# Side-chain edits in a minibinder against LIPT2

The target was the mitochondrial octanoyltransferase LIPT2: MSVTKAAVKAVHLGRISYHSALKIQQQHIQQHLDSSSNIPNTLLLCEHEPVYTIGLRQAPYPPAEEQRLKALGADFCRTNRGGLITFHGPGQLVCYPILNLGCFKKSVRWYVCELERTVIKMCGKFGIKASTSPDTGVWVGDNKICAIGIHCGRYITSHGLALNCNTDMSWFDNIVPCGIVGKGVTSLSQELERDVPPDEAIPKLLEAFTEQFNCTLTYNGSLS

The starting design was a 63-residue minibinder: GKVYEIYFYDKDGKYIASAVYDDSERSVDYTTVEGEILSFNSLEELLDFAEENDITYTIERIG

Backbone model:
Amino acid sequence: MSVTKAAVKAVHLGRISYHSALKIQQQHIQQHLDSSSNIPNTLLLCEHEPVYTIGLRQAPYPPAEEQRLKALGADFCRTNRGGLITFHGPGQLVCYPILNLGCFKKSVRWYVCELERTVIKMCGKFGIKASTSPDTGVWVGDNKICAIGIHCGRYITSHGLALNCNTDMSWFDNIVPCGIVGKGVTSLSQELERDVPPDEAIPKLLEAFTEQFNCTLTYNGSLS
Amino acid sequence: GKVYEIYFYDKDGKYIASAVYDDSERSVDYTTVEGEILSFNSLEELLDFAEENDITYTIERIG
């Protein structure tokens, strides 16, 4: 008996604000919630305007810290996610999978592991040996290359991953990774010692996703 | 085991509870912002409870 593969549509949103991407994600989530079937699973691909985001653990980030970071030219968003401060900006490929896990496996633990494996596989397509760590995300040695965090309700996912491609890594110098002594950040560009923009990473990420999730994927983005 | 940090939200997106789940253990506690504790025999039971009550959540592996 053959197994019908789930269909996934990848949509390139270009460079957008963090807030605009939240609204788009909610629109896709709502489509799944309003229908019991026939809604395409979607990967939203974008880069953000510079933004620092913090989650529910806000104690290290008083208003003065927010003002300092804004003065550097970034937005600052206090969010309901887990985790501590991170950065999104140009050169970082953000992927928000809006998936009905019923089309795959109704297990959020499985889903988180599959995202980790997808990023590791994508890095391997660049010749980069990446791995998981006791700390969140995907790592090359002691340096984080991709942040991962997801939201789920009624088995519809949102949020996702942020992969450093040719990100201006100096933005990370303005924050102190909580509790991670001796750990840093890296990017595809740093590891390969050349410029690797998000548009170069997208085909390999989508190939890795297709392989790992065993799905049928179409991509309607415009590559420039 | 792998350790996960989970935050829970009501239908309006308001943060209402949290849990820390170690997959080497047989139980997990759902702790409300008011300090009430509900115990579940697995992460799957906890997430089924969330689904039944229109509760959404974030999950992050922290260990």

The binder's last strand paired with the target strand carrying I150 and C152. Beside it, a target helix presented nonpolar V108, V112 and C113 among charged R109 and E116, while target loops around L56, N80 and T136 completed the site. All structures and outcomes here were computed predictions, assessed at the interface rather than measured. Each candidate was made from the best design so far, the incumbent, and compared with it.

1. The first edit was Y to W at position 4, where the binder's first strand rested against target R109. The modelled interface improved greatly, and this candidate became the incumbent. Tryptophan kept that contact and also reached target V112 and C113, so its larger ring probably covered more of the helix's nonpolar surface.

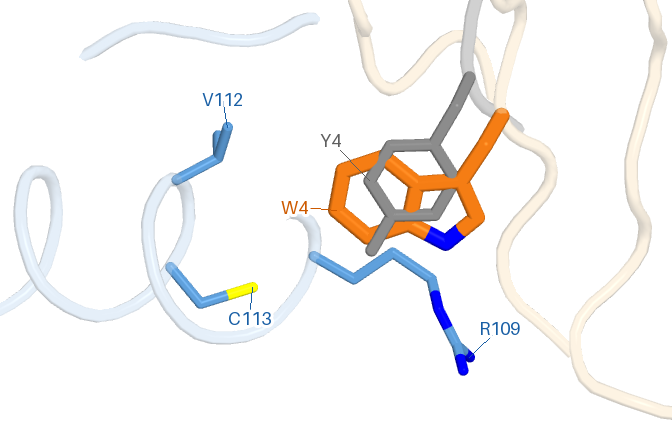
Y to W at position 4, with the old side chain gray, the new one orange, and target R109, V112 and C113 blue. Each close-up shows one of several predicted models, with close polar atoms joined by dashes; a bond that most other predictions lack is treated as absent in the text.

2. D to S at position 23 came with E to L at position 44, replacing two acids that formed salt bridges with target R109. The candidate was predicted to bind far worse. Serine only grazed R109, and leucine only grazed target Y155. Leaving the arginine without either charge partner was the likely cost.

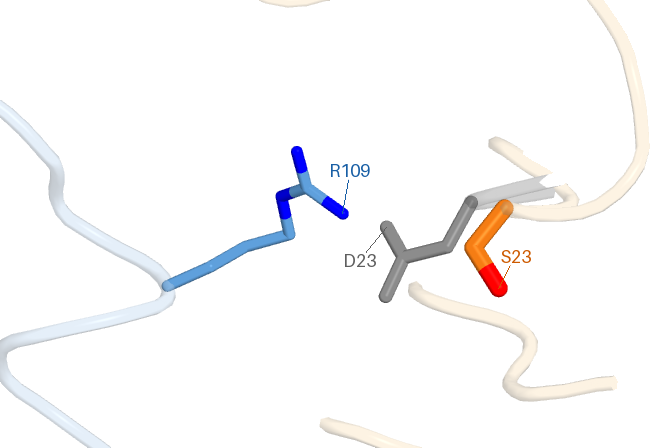
D to S at position 23, beside target R109.

3. Y to F at position 21 altered a ring lying against target R109, while R to K at position 61 altered a salt-bridge partner of target E116. The pair ranked lower. Lysine kept the bridge and the hydrogen bonds, whereas phenylalanine hardly reached R109. That looser contact may have mattered, but neither edit was isolated.

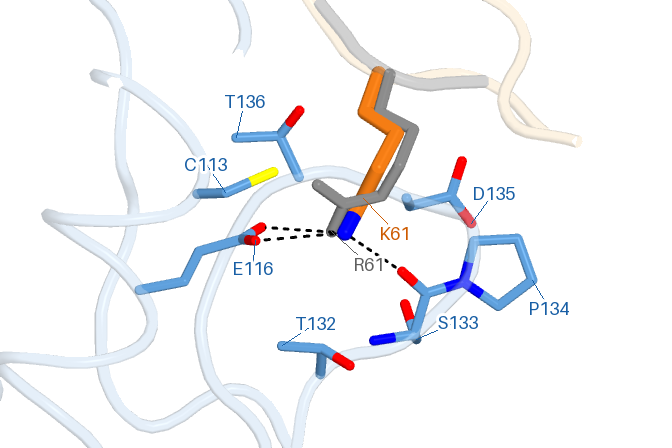
R to K at position 61, with target E116, S133, P134 and T136.

4. R to F at position 61 replaced the same arginine, which also hydrogen-bonded to target S133 and T136. The modelled interface deteriorated. Phenylalanine leaned on T136, the polar links disappeared and the binder shifted. An uncharged ring seemed poorly suited to this polar patch.

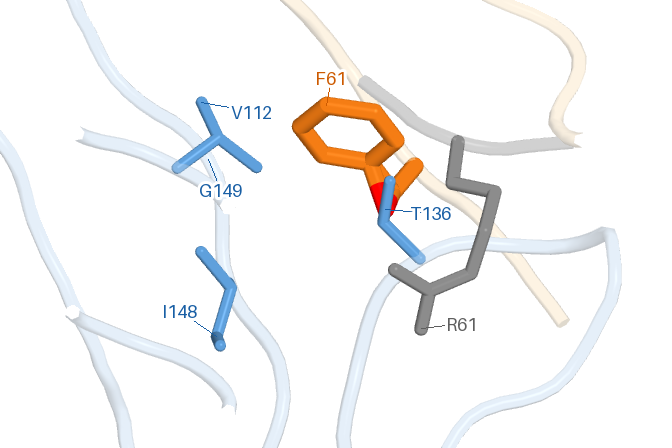
R to F at position 61 near target V112, T136 and I148, with the old binder laid onto the new pose.

5. In the binder's helix, L to M at position 47 changed a residue that brushed target V108 and Y155. The ranking was essentially unchanged, and the incumbent stayed. Methionine found no lasting target contact, suggesting that this side chain contributed little directly.

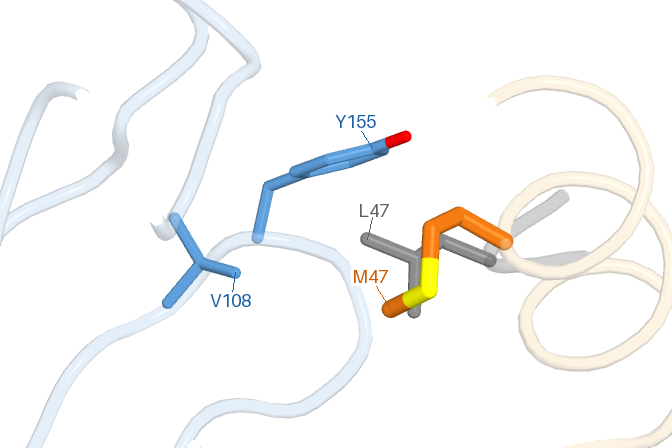
L to M at position 47, near target V108 and Y155.

6. Y to K at position 57 replaced a tyrosine that nestled against target V108 and C152 and shared a backbone hydrogen bond with the latter. This was predicted to weaken binding severely. The binder could not be placed reliably, so its contacts were unknown. A flexible, charged chain was plausibly a poor substitute for a ring on that nonpolar surface.

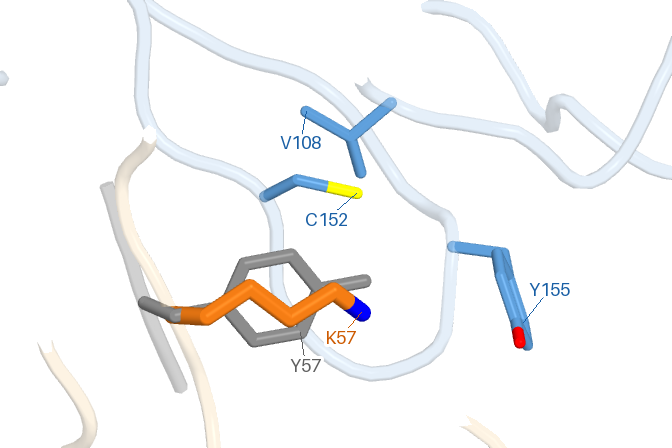
Y to K at position 57, with target V108, C152 and Y155.

7. Y to W at position 21 and I to Y at position 59 enlarged two residues, the first touching target R109 and the second target V108 and I150. The candidate ranked far lower. No dependable binding arrangement emerged. Tyrosine may have crowded the paired strands, although the tryptophan could also have been responsible.

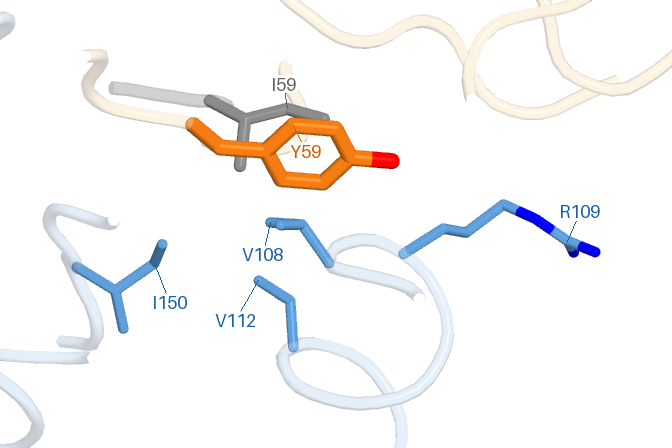
I to Y at position 59, among target V108, R109, V112 and I150.

8. E to D at position 5 shortened an acid that formed a salt bridge with target R57. Predicted binding held about level, and the edit was not kept. Aspartate fell almost out of reach of the arginine, so this bridge was apparently dispensable, or offset by contacts gained elsewhere.

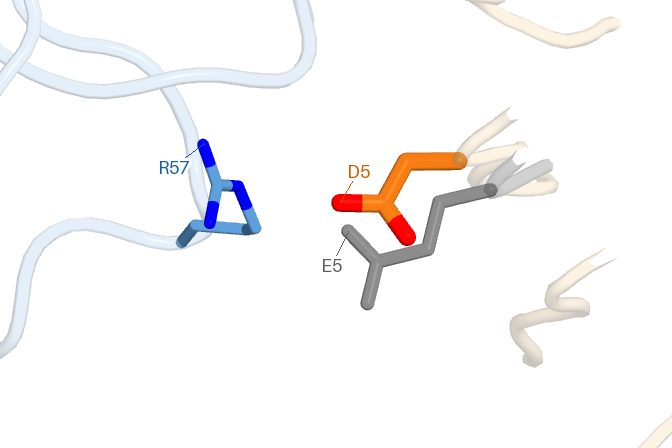
E to D at position 5, beside target R57.

9. I to Q at position 59 was combined with E to D at position 60. The isoleucine had contacted target V108 and I150, and the glutamate target R57, G82 and G83. The modelled interface deteriorated sharply. Glutamine hydrogen-bonded to the backbone of target R109 but left I150, while aspartate lost the salt bridge to R57. Reduced nonpolar packing and a shorter acid could both have contributed.

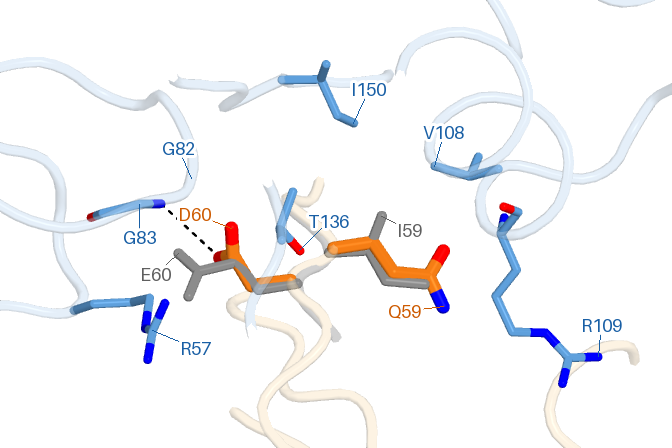
I to Q at position 59 and E to D at position 60, with target R57, G82, V108, R109 and I150.

10. E to I at position 44 changed one acidic partner of target R109, leaving binder D23 in place. The edit was predicted to destabilize the complex. Isoleucine made no persistent contact with the target, which pointed to the missing salt bridge as the cause.

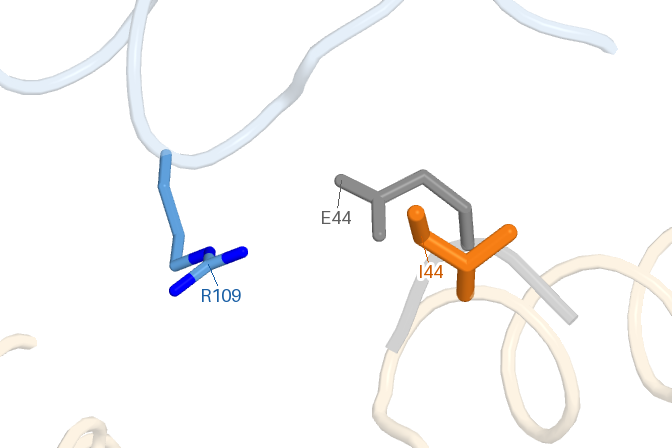
E to I at position 44, beside target R109.

11. D to Y at position 48 exchanged a helix residue that skimmed target Y155. The candidate ranked about even with the incumbent, which remained. The ring did not settle against the target, so its added bulk presumably had nothing to offer there.

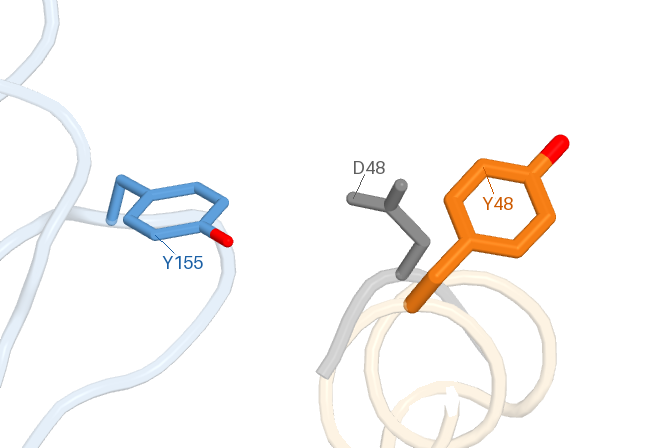
D to Y at position 48, near target Y155.

12. L to F at position 43 came with L to M at position 47. The first leucine had touched target R109, and the second lay at the fringe of target V108 and Y155. Predicted to bind better, this candidate became the incumbent with both edits. Phenylalanine spanned V108 and R109, while methionine stayed peripheral. Since methionine alone had been neutral in candidate 5, the ring's broader coverage probably supplied the gain.

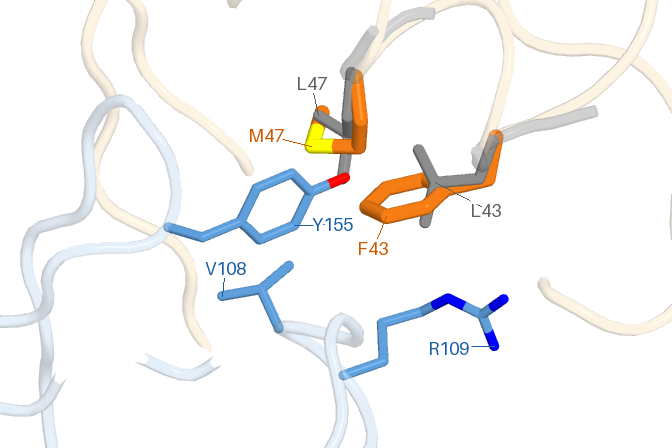
L to F at position 43 and L to M at position 47, with target V108, R109 and Y155.

13. W to D at position 4 and F to Q at position 43 replaced rings that together covered target V108, R109, V112 and C113. The pair was predicted to destabilize the complex greatly. The binder's placement became uncertain, perhaps because two polar side chains could not reproduce the nonpolar cover over the target helix.

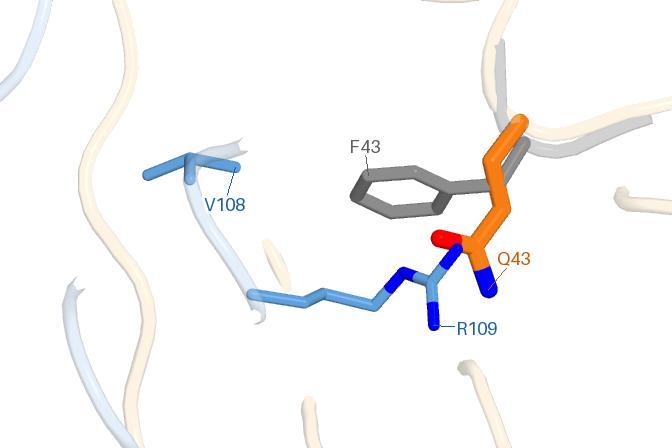
F to Q at position 43 near target V108 and R109, with the candidate laid onto the earlier design's pose.

14. Y to E at position 21 put an acid where a ring had leaned on target R109. The modelled interface was about as good as before, and the incumbent stood. Glutamate formed a salt bridge with R109, but binder D23 lost its own, so one charge partner seemed simply to replace another.

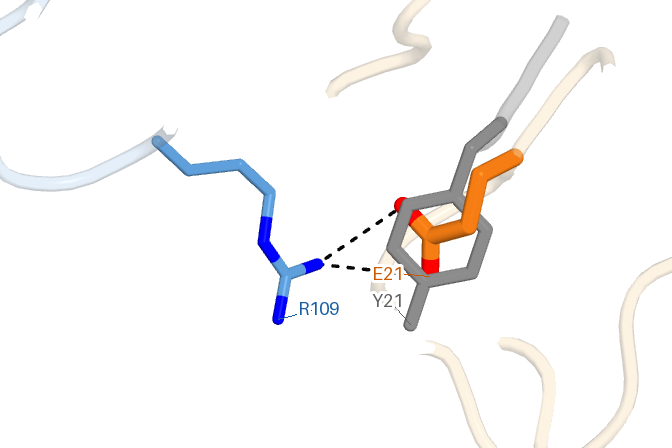
Y to E at position 21, beside target R109.

15. Y to G at position 57 removed the side chain lying against target V108 and C152. The candidate was predicted to bind much worse. As with lysine, no trustworthy pose resulted. Glycine can still make backbone hydrogen bonds, but it offers little packing and loosens strands. Together, the two substitutions suggested that the ring itself mattered.

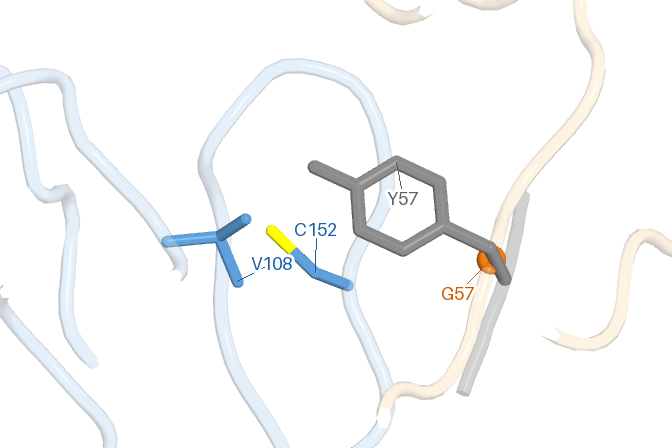
Y to G at position 57 near target V108 and C152, with the candidate laid onto the earlier design's pose.

16. F to Q at position 43, now alone, replaced the ring spanning target V108 and R109. It ranked lower. Glutamine touched and hydrogen-bonded to R109, which apparently did not repay the loss of V108. The drop was milder than in candidate 13, implying that the edit at position 4 had added to the damage there.

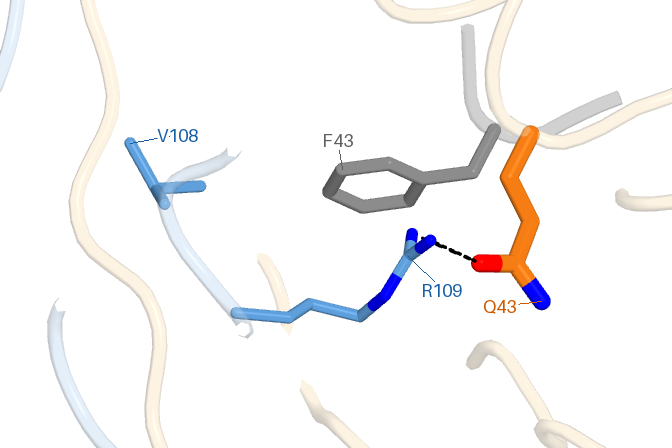
F to Q at position 43, with target V108 and R109.

17. Y to F at position 9 removed the hydroxyl from a tyrosine that contacted target L56, N80 and H151 and hydrogen-bonded to the N80 backbone. The edit was predicted to strengthen binding and was kept. Phenylalanine retained L56 and N80 but gave up H151 and the hydrogen bond. These contacts did not explain the gain, though burying a hydroxyl can cost more than its bond returns.

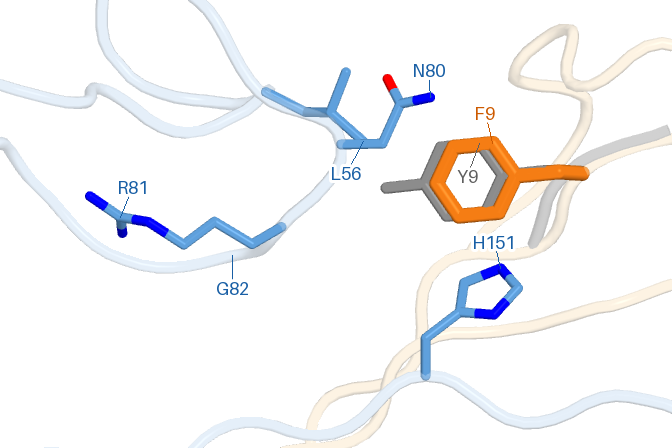
Y to F at position 9, with target L56, N80 and H151.

Candidate 17 was the best overall and ranked far higher than the start, carrying W4, F9, F43 and M47: GKVWEIYFFDKDGKYIASAVYDDSERSVDYTTVEGEILSFNSFEELMDFAEENDITYTIERIG

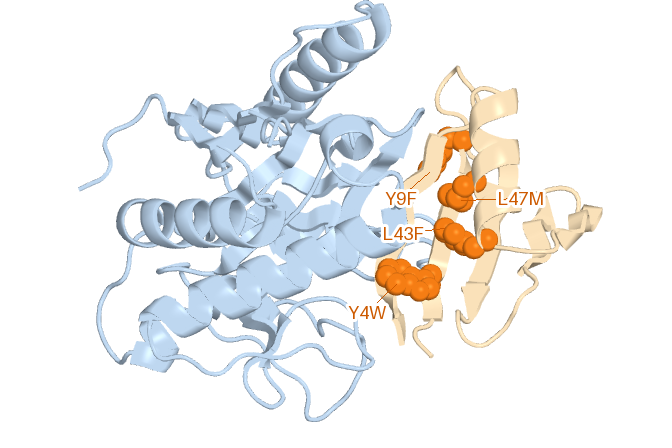
The final complex, with the target pale blue, the binder pale orange, and side chains that differ from the start as orange spheres.

Against LIPT2, the predictions favored strand pairing supported by nonpolar side chains, with binder Y57 and I59 meeting target V108, I150 and C152. They also favored large aromatics, binder W4 and F43, over the target helix, and phenylalanine over tyrosine at binder position 9. The preferred charges were acids at binder position 44, and possibly 23, for target R109, and arginine at 61 for target E116.

Binder positions 5, 21, 47 and 48 each tolerated the single edit tried there. The changes to avoid, by these predictions, were removing the ring at 57, making the aromatics over the helix polar, and putting nonpolar residues at 44 or 61. Bulkier or polar replacements at 59 also looked risky, although they appeared only alongside other edits.